Side-chain edits to a nanobody against a Xanthomonas DUF4189 protein

The target, a DUF4189 domain-containing protein from Xanthomonas campestris: MGNIQCIPDEPVAGSSESEPTKPLPDGEWIKTWGAIARASDNSVGATSGKPTKKDAEEEALRQCSTGGGINCKVELAYQNQCVSLANSIGGSGSGGIATGGSVREAEERALSKCSGGNKSGCEIVYSKCSLPEFNKF

The starting binder, a 115-residue nanobody: QVQLVESGGALVQPGGSLRLSCAASGFTFEIYAVRWYRQAPGKEREWVAGMAIPSGRTSYEDSVKGRFTISRDDARNTVYLQMNSLKPEDTAVYYCNVFQSSNYWGQGTQVTVSS

Folding the sequences together gives this model.
């Protein structure tokens, strides 16, 4: 029968001080994926927090096509970062999609890529991050 | 089936306030953004305010900044537009818009500001 110090955390060890001995994982970090899909009519599908790149891409495509998008294609897949989508307010300019290390950075970059056309600027219409998540055992 | 139902439009005097509501239902995926637009007689529909989801970032057309506030209640799937210090120029039909892969529109609610 083993001694106390080879096995998972005990309640007394975790409550009042540093864990005493060898740390045992009580979970793991799982990378998550996001994706953006776009159709030829500029319909968009966007998702994040998916366990695999394939899951993210398939969901983005599904959302794009469910919204009526024709010929939906994955425009990007991302992990460990944030994405933002900017649209032209007046509809006559081009939109912007960008990633960044933070929502703020992604939004600034997306706006800088966006053209508002003749009448209006751009608006942020989607921002989200796909960061690692801790899964407890 | 997606549905957006606006309410709260009324006749008010200049300087008054109104709160518009937009109840959203039938969406099977996360909503990406919500907006309010308005259309005055003989004019094109114009954007008034927007909120990106989930960040909560808001933006406003210059003529309404400081007077109008977009907000939402996630538990009730409802978007609001609080309109203060109303002017005759704010008279229009106000439309709720939801962006989720494409644009969805409500039928509109009439706001009239007149002395």
């Amino acid at each position: 029968m083993g001694n106390i110090q080879c096995i998972p955390d005990e309640p007394v060890a975790g409550s009042s001080e540093s864990e005493p001995t060898k740390p045992l994982p009580d979970g793991e970090w799982i990378k998550t994926w996001g994706a953006i899909a776009r159709a030829s009519d500029n319909s968009v599908g966007a998702t994040s927090g998916k366990p695999t790149k394939k899951d993210a891409e398939e969901e983005a495509l599904r959302q794009c096509s469910t919204g009526g998008g024709i010929n939906c294609k994955v425009e990007l897949a991302y992990q460990n970062q944030c994405v933002s989508l900017a649209n032209s307010i007046g509809g006559s300019g081009s939109g912007g999609i960008a990633t960044g290390g933070s929502v703020r950075e992604a939004e600034e970059r997306a706006l800088s890529k966006c053209s508002g056309g003749n009448k209006s600027g751009c608006e942020i219409v989607y921002s989200k991050c796909s960061l690692p998540e801790f899964n407890k055992f | 089936q997606v549905q957006l139902v606006e309410s709260g439009g009324a006749l008010v005097q200049p300087g008054g306030s109104l709160r518009l509501s937009c109840a959203a239902s039938g969406f099977t995926f996360e909503i990406y953004a919500v907006r309010w637009y308005r259309q005055a007689p003989g004019k094109e529909r114009e954007w008034v305010a927007g909120m990106a989801i989930p960040s909560g970032r808001t933006s406003y057309e210059d003529s309404v900044k400081g007077r109008f506030t977009i907000s939402r209640d996630d538990a009730r799937n409802t978007v609001y537009l609080q309109m203060n210090s109303l002017k005759p120029e704010d008279t229009a039909v106000y439309y709720c818009n939801v962006f989720q892969s494409s644009n969805y529109w409500g039928q509109g609610t009439q706001v009239t500001v007149s002395s």

Numbering runs sequentially along each chain, without an antibody scheme. The target site centres on strands carrying V44, I124, V125, Y126 and the acidic E123, flanked by helices bearing Q63 to G67 and E107. All three binder CDR loops reach it, as does framework W47. Every structure and outcome here is computed, not measured. Each variant is built on the current lead, initially the starting binder.

1. F29M/Y32W on the binder: predicted binding is far down against the current lead. Binder F29 rests on target Q63 and T66, while Y32 lies against target V44, G45, A46 and Y126 and hydrogen-bonds to Q63 and the A46 backbone. The variant cannot be placed reliably. Tryptophan may be too bulky here, but either edit could be responsible.

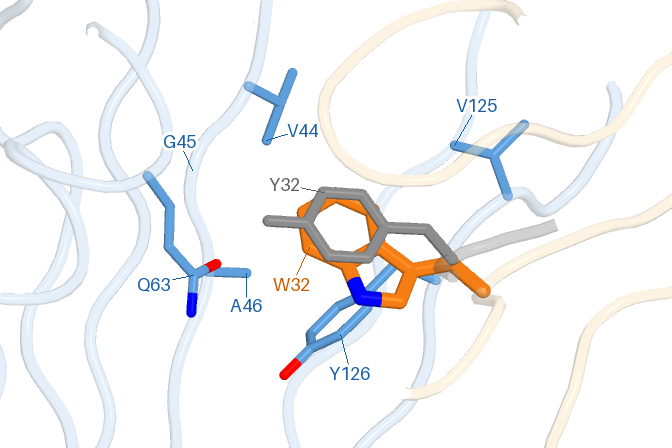
Y32W near target V44, A46, Q63 and Y126, with the old side chain gray, the new one orange and target residues blue. Only one of the repeated predictions is pictured each time, with dashes for its possible hydrogen bonds; some don't hold up in repeat predictions, and the text doesn't count them.

2. When R57Y/Y104P is introduced, predicted binding improves. In CDR2, Y57 gives up arginine's salt bridge to target E107 but still lies against E107 and I124. In CDR3, Y104 only grazes target G67, and proline makes no lasting contact. Elsewhere, binder F99 gains target N87, and S101 trades a backbone hydrogen bond with target V44 for a hydrogen bond to S43. Aromatic packing or a reshaped CDR3 could explain the gain. Both edits carry forward.

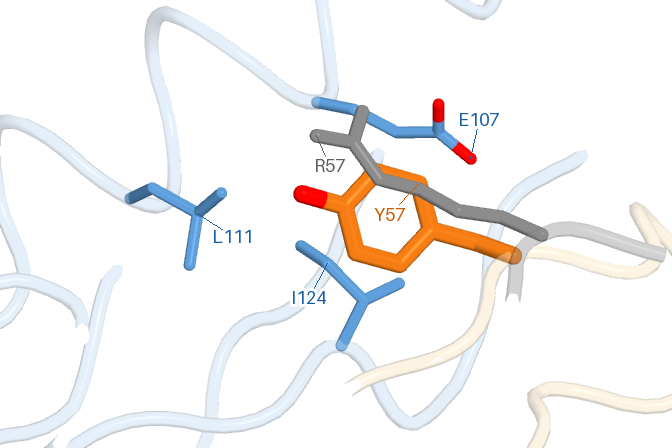
R57Y beside target E107, L111 and I124.

3. The effect of R35N/F99L is a large drop in modelled target engagement. Binder R35 forms a salt bridge with target E123, and F99 covers target V44, N87 and V125. No dependable pose emerges. Asparagine lacks the charge and leucine offers less surface, so both are plausible causes.

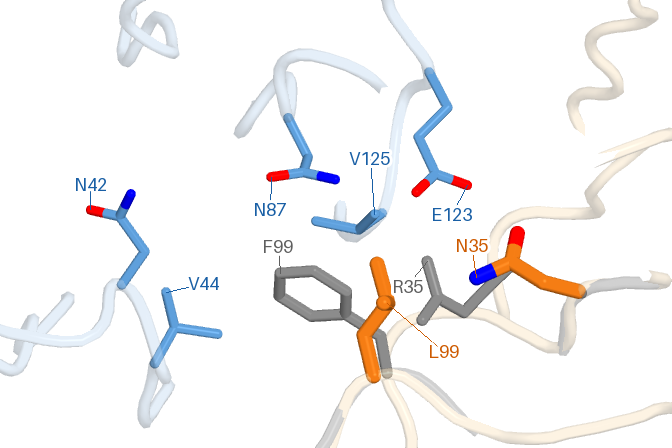
R35N/F99L overlaid on the earlier pose, with target V44, N87, E123 and V125.

4. Y32Q/S59H: a far worse predicted binder. In the current lead, Y32 touches target A46 and Y126 and hydrogen-bonds to Q63 and the A46 backbone, while S59 sits against target E123. The variant's placement is uncertain. Glutamine may supply too little nonpolar surface, or histidine may crowd target E123.

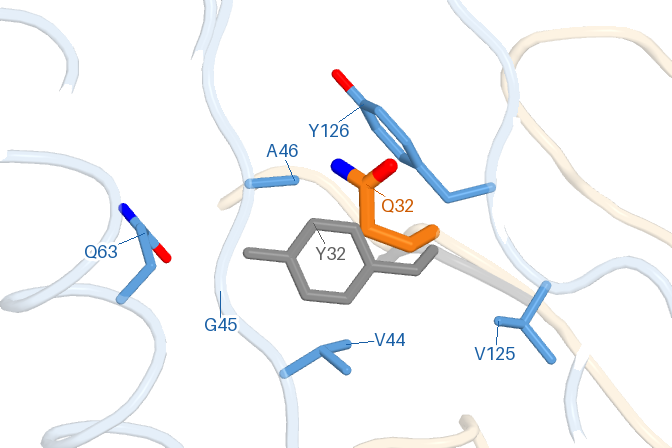
Y32Q overlaid on the earlier pose, with target A46, Q63 and Y126.

5. The Y32L/S55N variant, set against the current lead, is a stronger predicted binder. L32 loses tyrosine's hydrogen bonds and nestles against target V44 and Y126, suggesting that nonpolar fit can suffice at this CDR1 position. In CDR2, N55 keeps the hydrogen bond that serine makes to target E107. Neither edit can be credited alone, and both join the current lead.

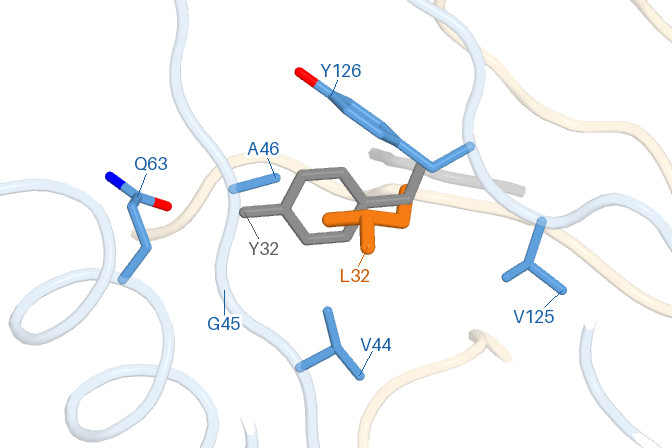
Y32L among target V44, A46, Q63 and Y126.

6. With A52V/N55K, the binder's modelled hold loosens sharply. In CDR2, A52 fits against target I124 and V125, and N55 hydrogen-bonds to target E107. The variant has no trustworthy pose. Lysine might seem suited to a glutamate, but it could be too long, or valine could overfill alanine's space.

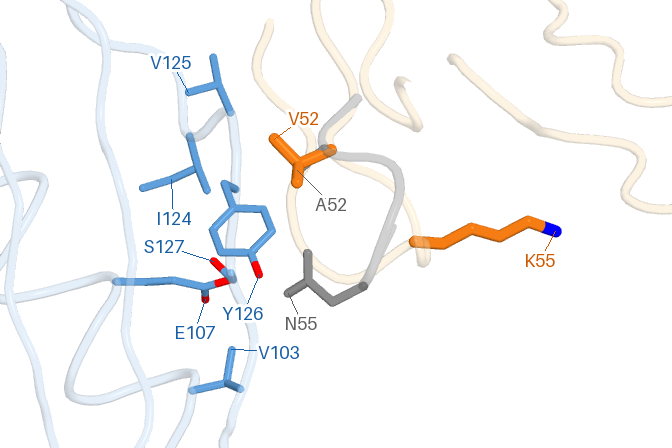
A52V/N55K overlaid on the earlier pose, with target E107, I124 and V125.

7. G50V/A52S on the binder sends predicted binding far down. G50 only brushes target E123, while A52 meets target I124 and V125. The new contacts cannot be assigned reliably. Valine adds bulk where room may be scarce, and serine brings a hydroxyl to a largely nonpolar patch.

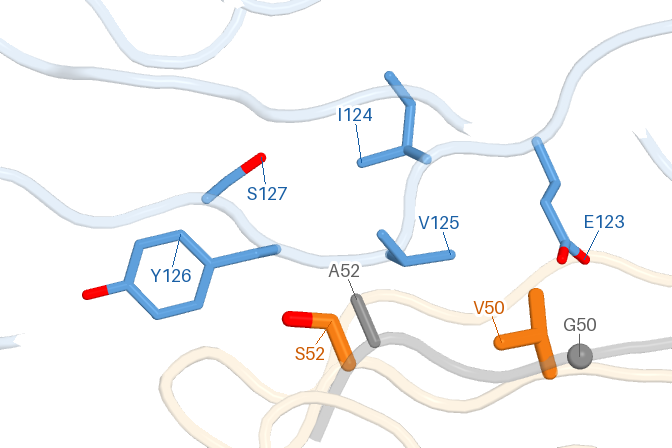
G50V/A52S beside target E123, I124 and V125.

8. When F99K/S101T enters the current lead, predicted binding declines steeply. F99 spans target V44, N87 and V125, whereas S101 only skims target D41, S43, G67 and G68. No convincing complex results. Burying a charge between valines is probably costly, though threonine's branch may also disturb CDR3.

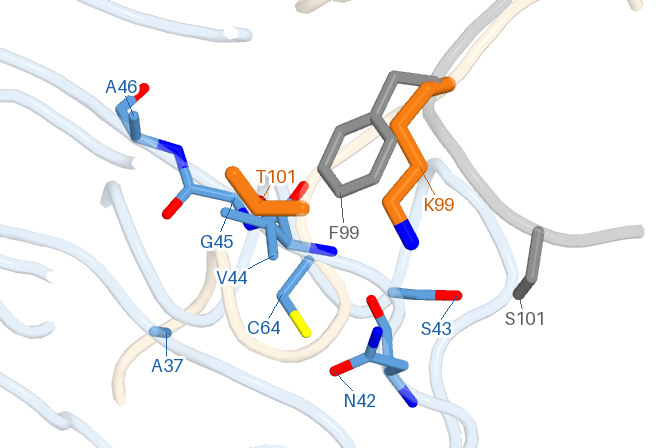
F99K/S101T overlaid on the earlier pose, with target S43, V44 and C64.

9. L32P/S101G greatly reduces computed target engagement. It replaces the leucine lying against target V44 and Y126 along with the lightly engaged S101, and leaves the pose unresolved. Proline restricts the backbone and glycine frees it, so either loop could lose its shape.

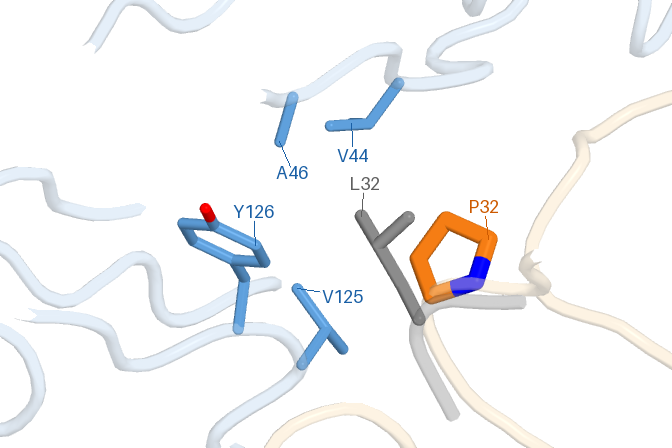
L32P near target V44, A46 and Y126.

10. Y57E: a much worse predicted binder, with no reliable placement. This single edit removes the ring that rests on target E107 and I124. A negative charge would likely repel the former and cover the latter poorly.

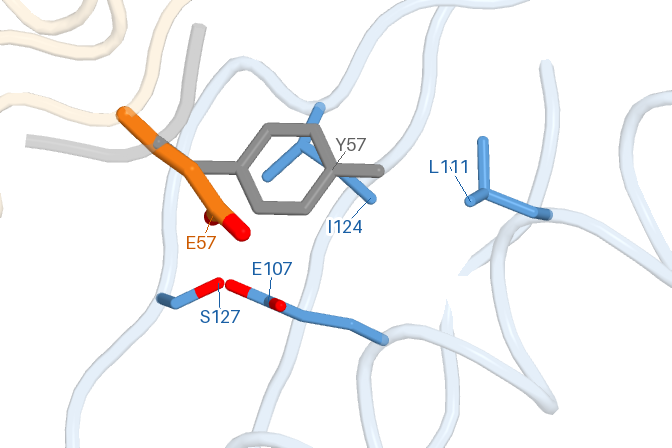
Y57E beside target E107, L111 and I124.

11. The Q100S variant is predicted to bind more strongly than the current lead. Binder Q100 hardly reaches target S43 and V44, whereas S100 forms a backbone-to-backbone hydrogen bond with V44. Since the bond uses the main chain, the smaller side chain probably helps indirectly, by letting CDR3 settle against the strand. The edit is kept.

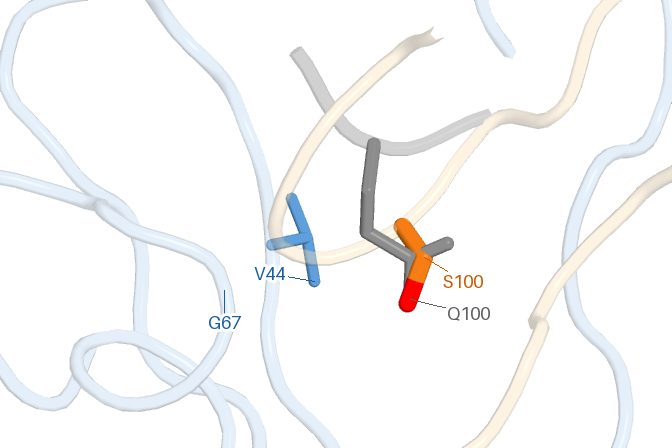
Q100S near target V44 and G67.

12. With N55S/Y57R, the modelled hold on the target becomes far looser. N55 hydrogen-bonds to target E107, and Y57 covers target E107 and I124. The variant finds no clear pose, even though both edits restore starting residues. The contacts do not explain this, and what those residues contribute may depend on the edits adopted since.

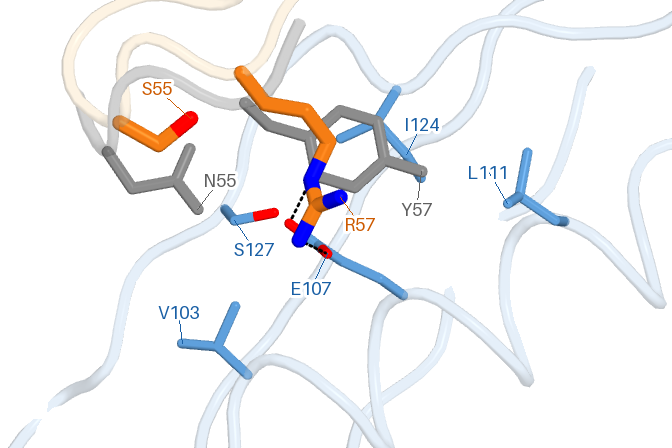
N55S/Y57R beside target V103, E107 and I124.

13. L32I on the binder: predicted binding is far down. Leucine's fit against target V44 and Y126 gives way to an uncertain pose. Isoleucine is the same size and similarly nonpolar but branches nearer the backbone, so shape appears to matter here.

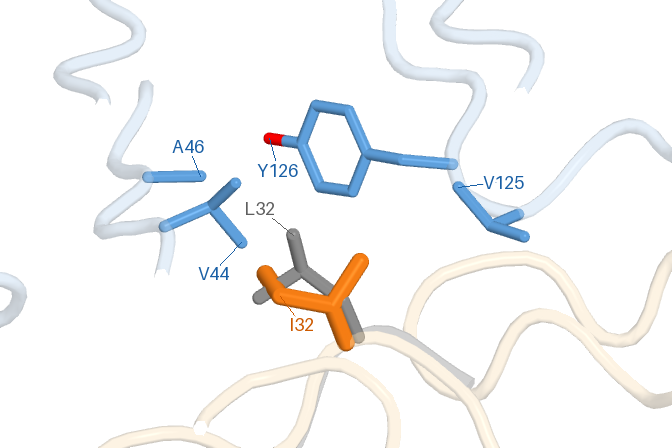
L32I near target V44, V125 and Y126.

14. When F29Y/L32W is introduced, predicted binding falls sharply. F29 lies on target T66 and G67, and L32 on target V44 and Y126. Their replacements cannot be located with confidence. Tryptophan may again be too large, but both variants containing it also alter binder position 29.

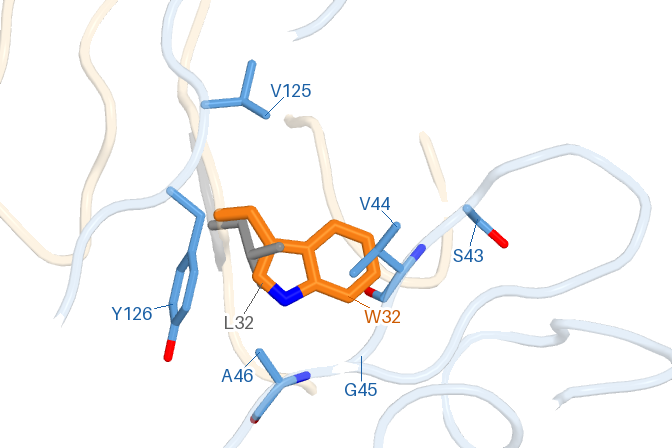
L32W overlaid on the earlier pose, with target V44, A46 and Y126.

15. The effect of Y57R/S102G on computed engagement is a large reduction. Where Y57 covers target E107 and I124, R57 merely grazes target L111 and does not recover its original salt bridge. G102 loses serine's contact with target G67, and binder S59 loses target E123. Thinner packing in both CDR2 and CDR3 plausibly accounts for the decline.

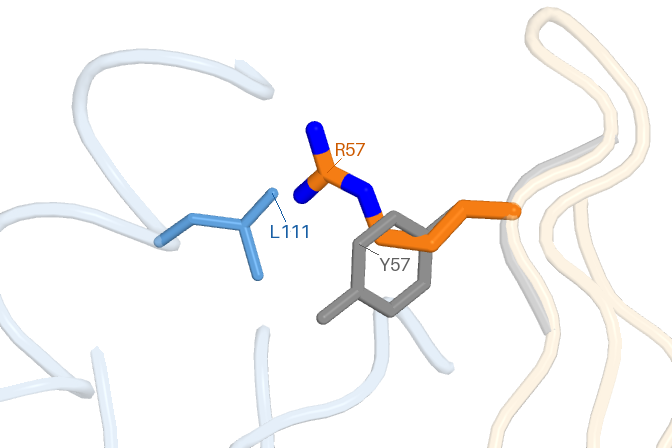
Y57R near target L111, with the old binder overlaid on the new pose.

16. L32D/S101P: a far worse predicted binder, without a settled pose. Aspartate would put a charge where leucine meets target V44 and Y126. In the current lead, S101 touches target C64 and hydrogen-bonds to target S43 and the backbones of V44, Q63 and G67. Proline has neither a hydroxyl nor a backbone NH, so it could break that network.

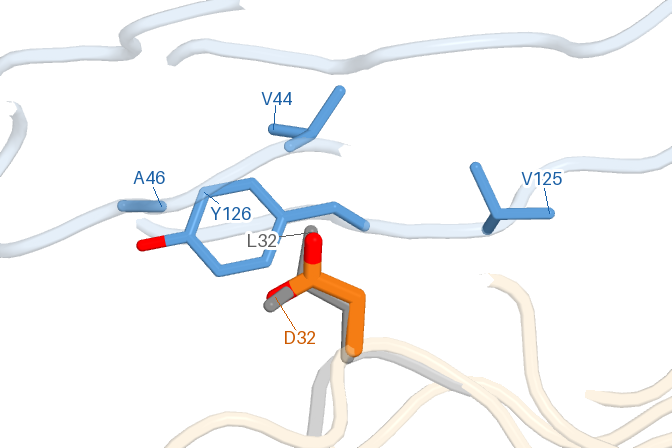
L32D overlaid on the earlier pose, with target V44, A46 and Y126.

17. The R35I variant, set against the current lead, is a much weaker predicted binder. Isoleucine cannot replace arginine's salt bridge with target E123, and no reliable complex is found. As the edit stands alone, it suggests that arginine's charge and reach help anchor the interface.

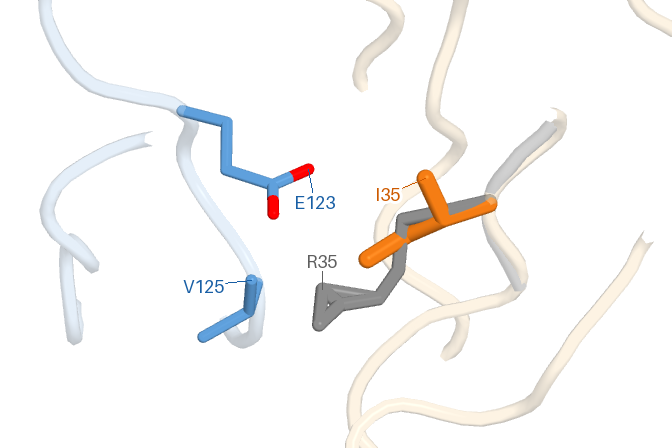
R35I overlaid on the earlier pose, with target E123 and V125.

The best design combines Y32L/S55N/R57Y/Q100S/Y104P. It has a confidently modelled interface and is predicted to bind far better than the starting nanobody.

Its sequence: QVQLVESGGALVQPGGSLRLSCAASGFTFEILAVRWYRQAPGKEREWVAGMAIPNGYTSYEDSVKGRFTISRDDARNTVYLQMNSLKPEDTAVYYCNVFSSSNPWGQGTQVTVSS

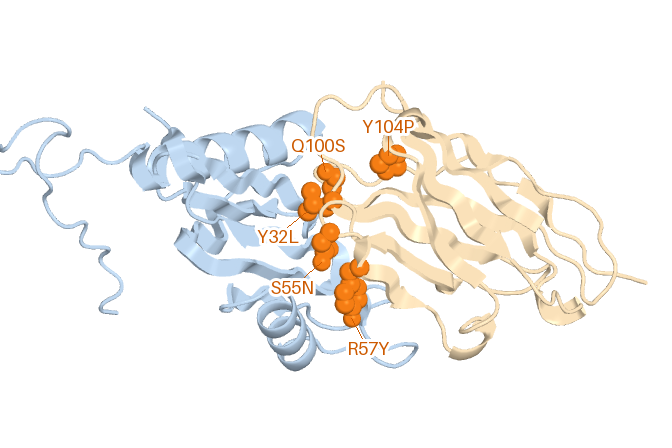
The whole final complex, with the target pale blue, the binder pale orange and side chains that differ from the start as orange spheres.

Against this target, the predictions favor a closely fitted nonpolar centre with polar partners around it. Binder L32 and F99 cover target V44, V125 and Y126 between them, while the small A33 and A52 sit against target V125. Target E123 is met by the positive charge of binder R35 and a hydrogen bond from W47. Near target E107 and I124, the favored binder pairing is an aromatic Y57 and a hydrogen-bonding N55. In CDR3, small serines at 100 to 102 allow backbone bonds with target V44 and contact around G67.

The clearest things to avoid, each seen in a single edit, are isoleucine at binder position 32 or 35 and glutamate at 57. Paired edits argue less directly against bulky, charged or strongly polar residues at 32, larger residues at 50 and 52, loss of the ring at 99, a return to arginine at 57, and proline or glycine in place of the contacting residues at 32, 101 and 102.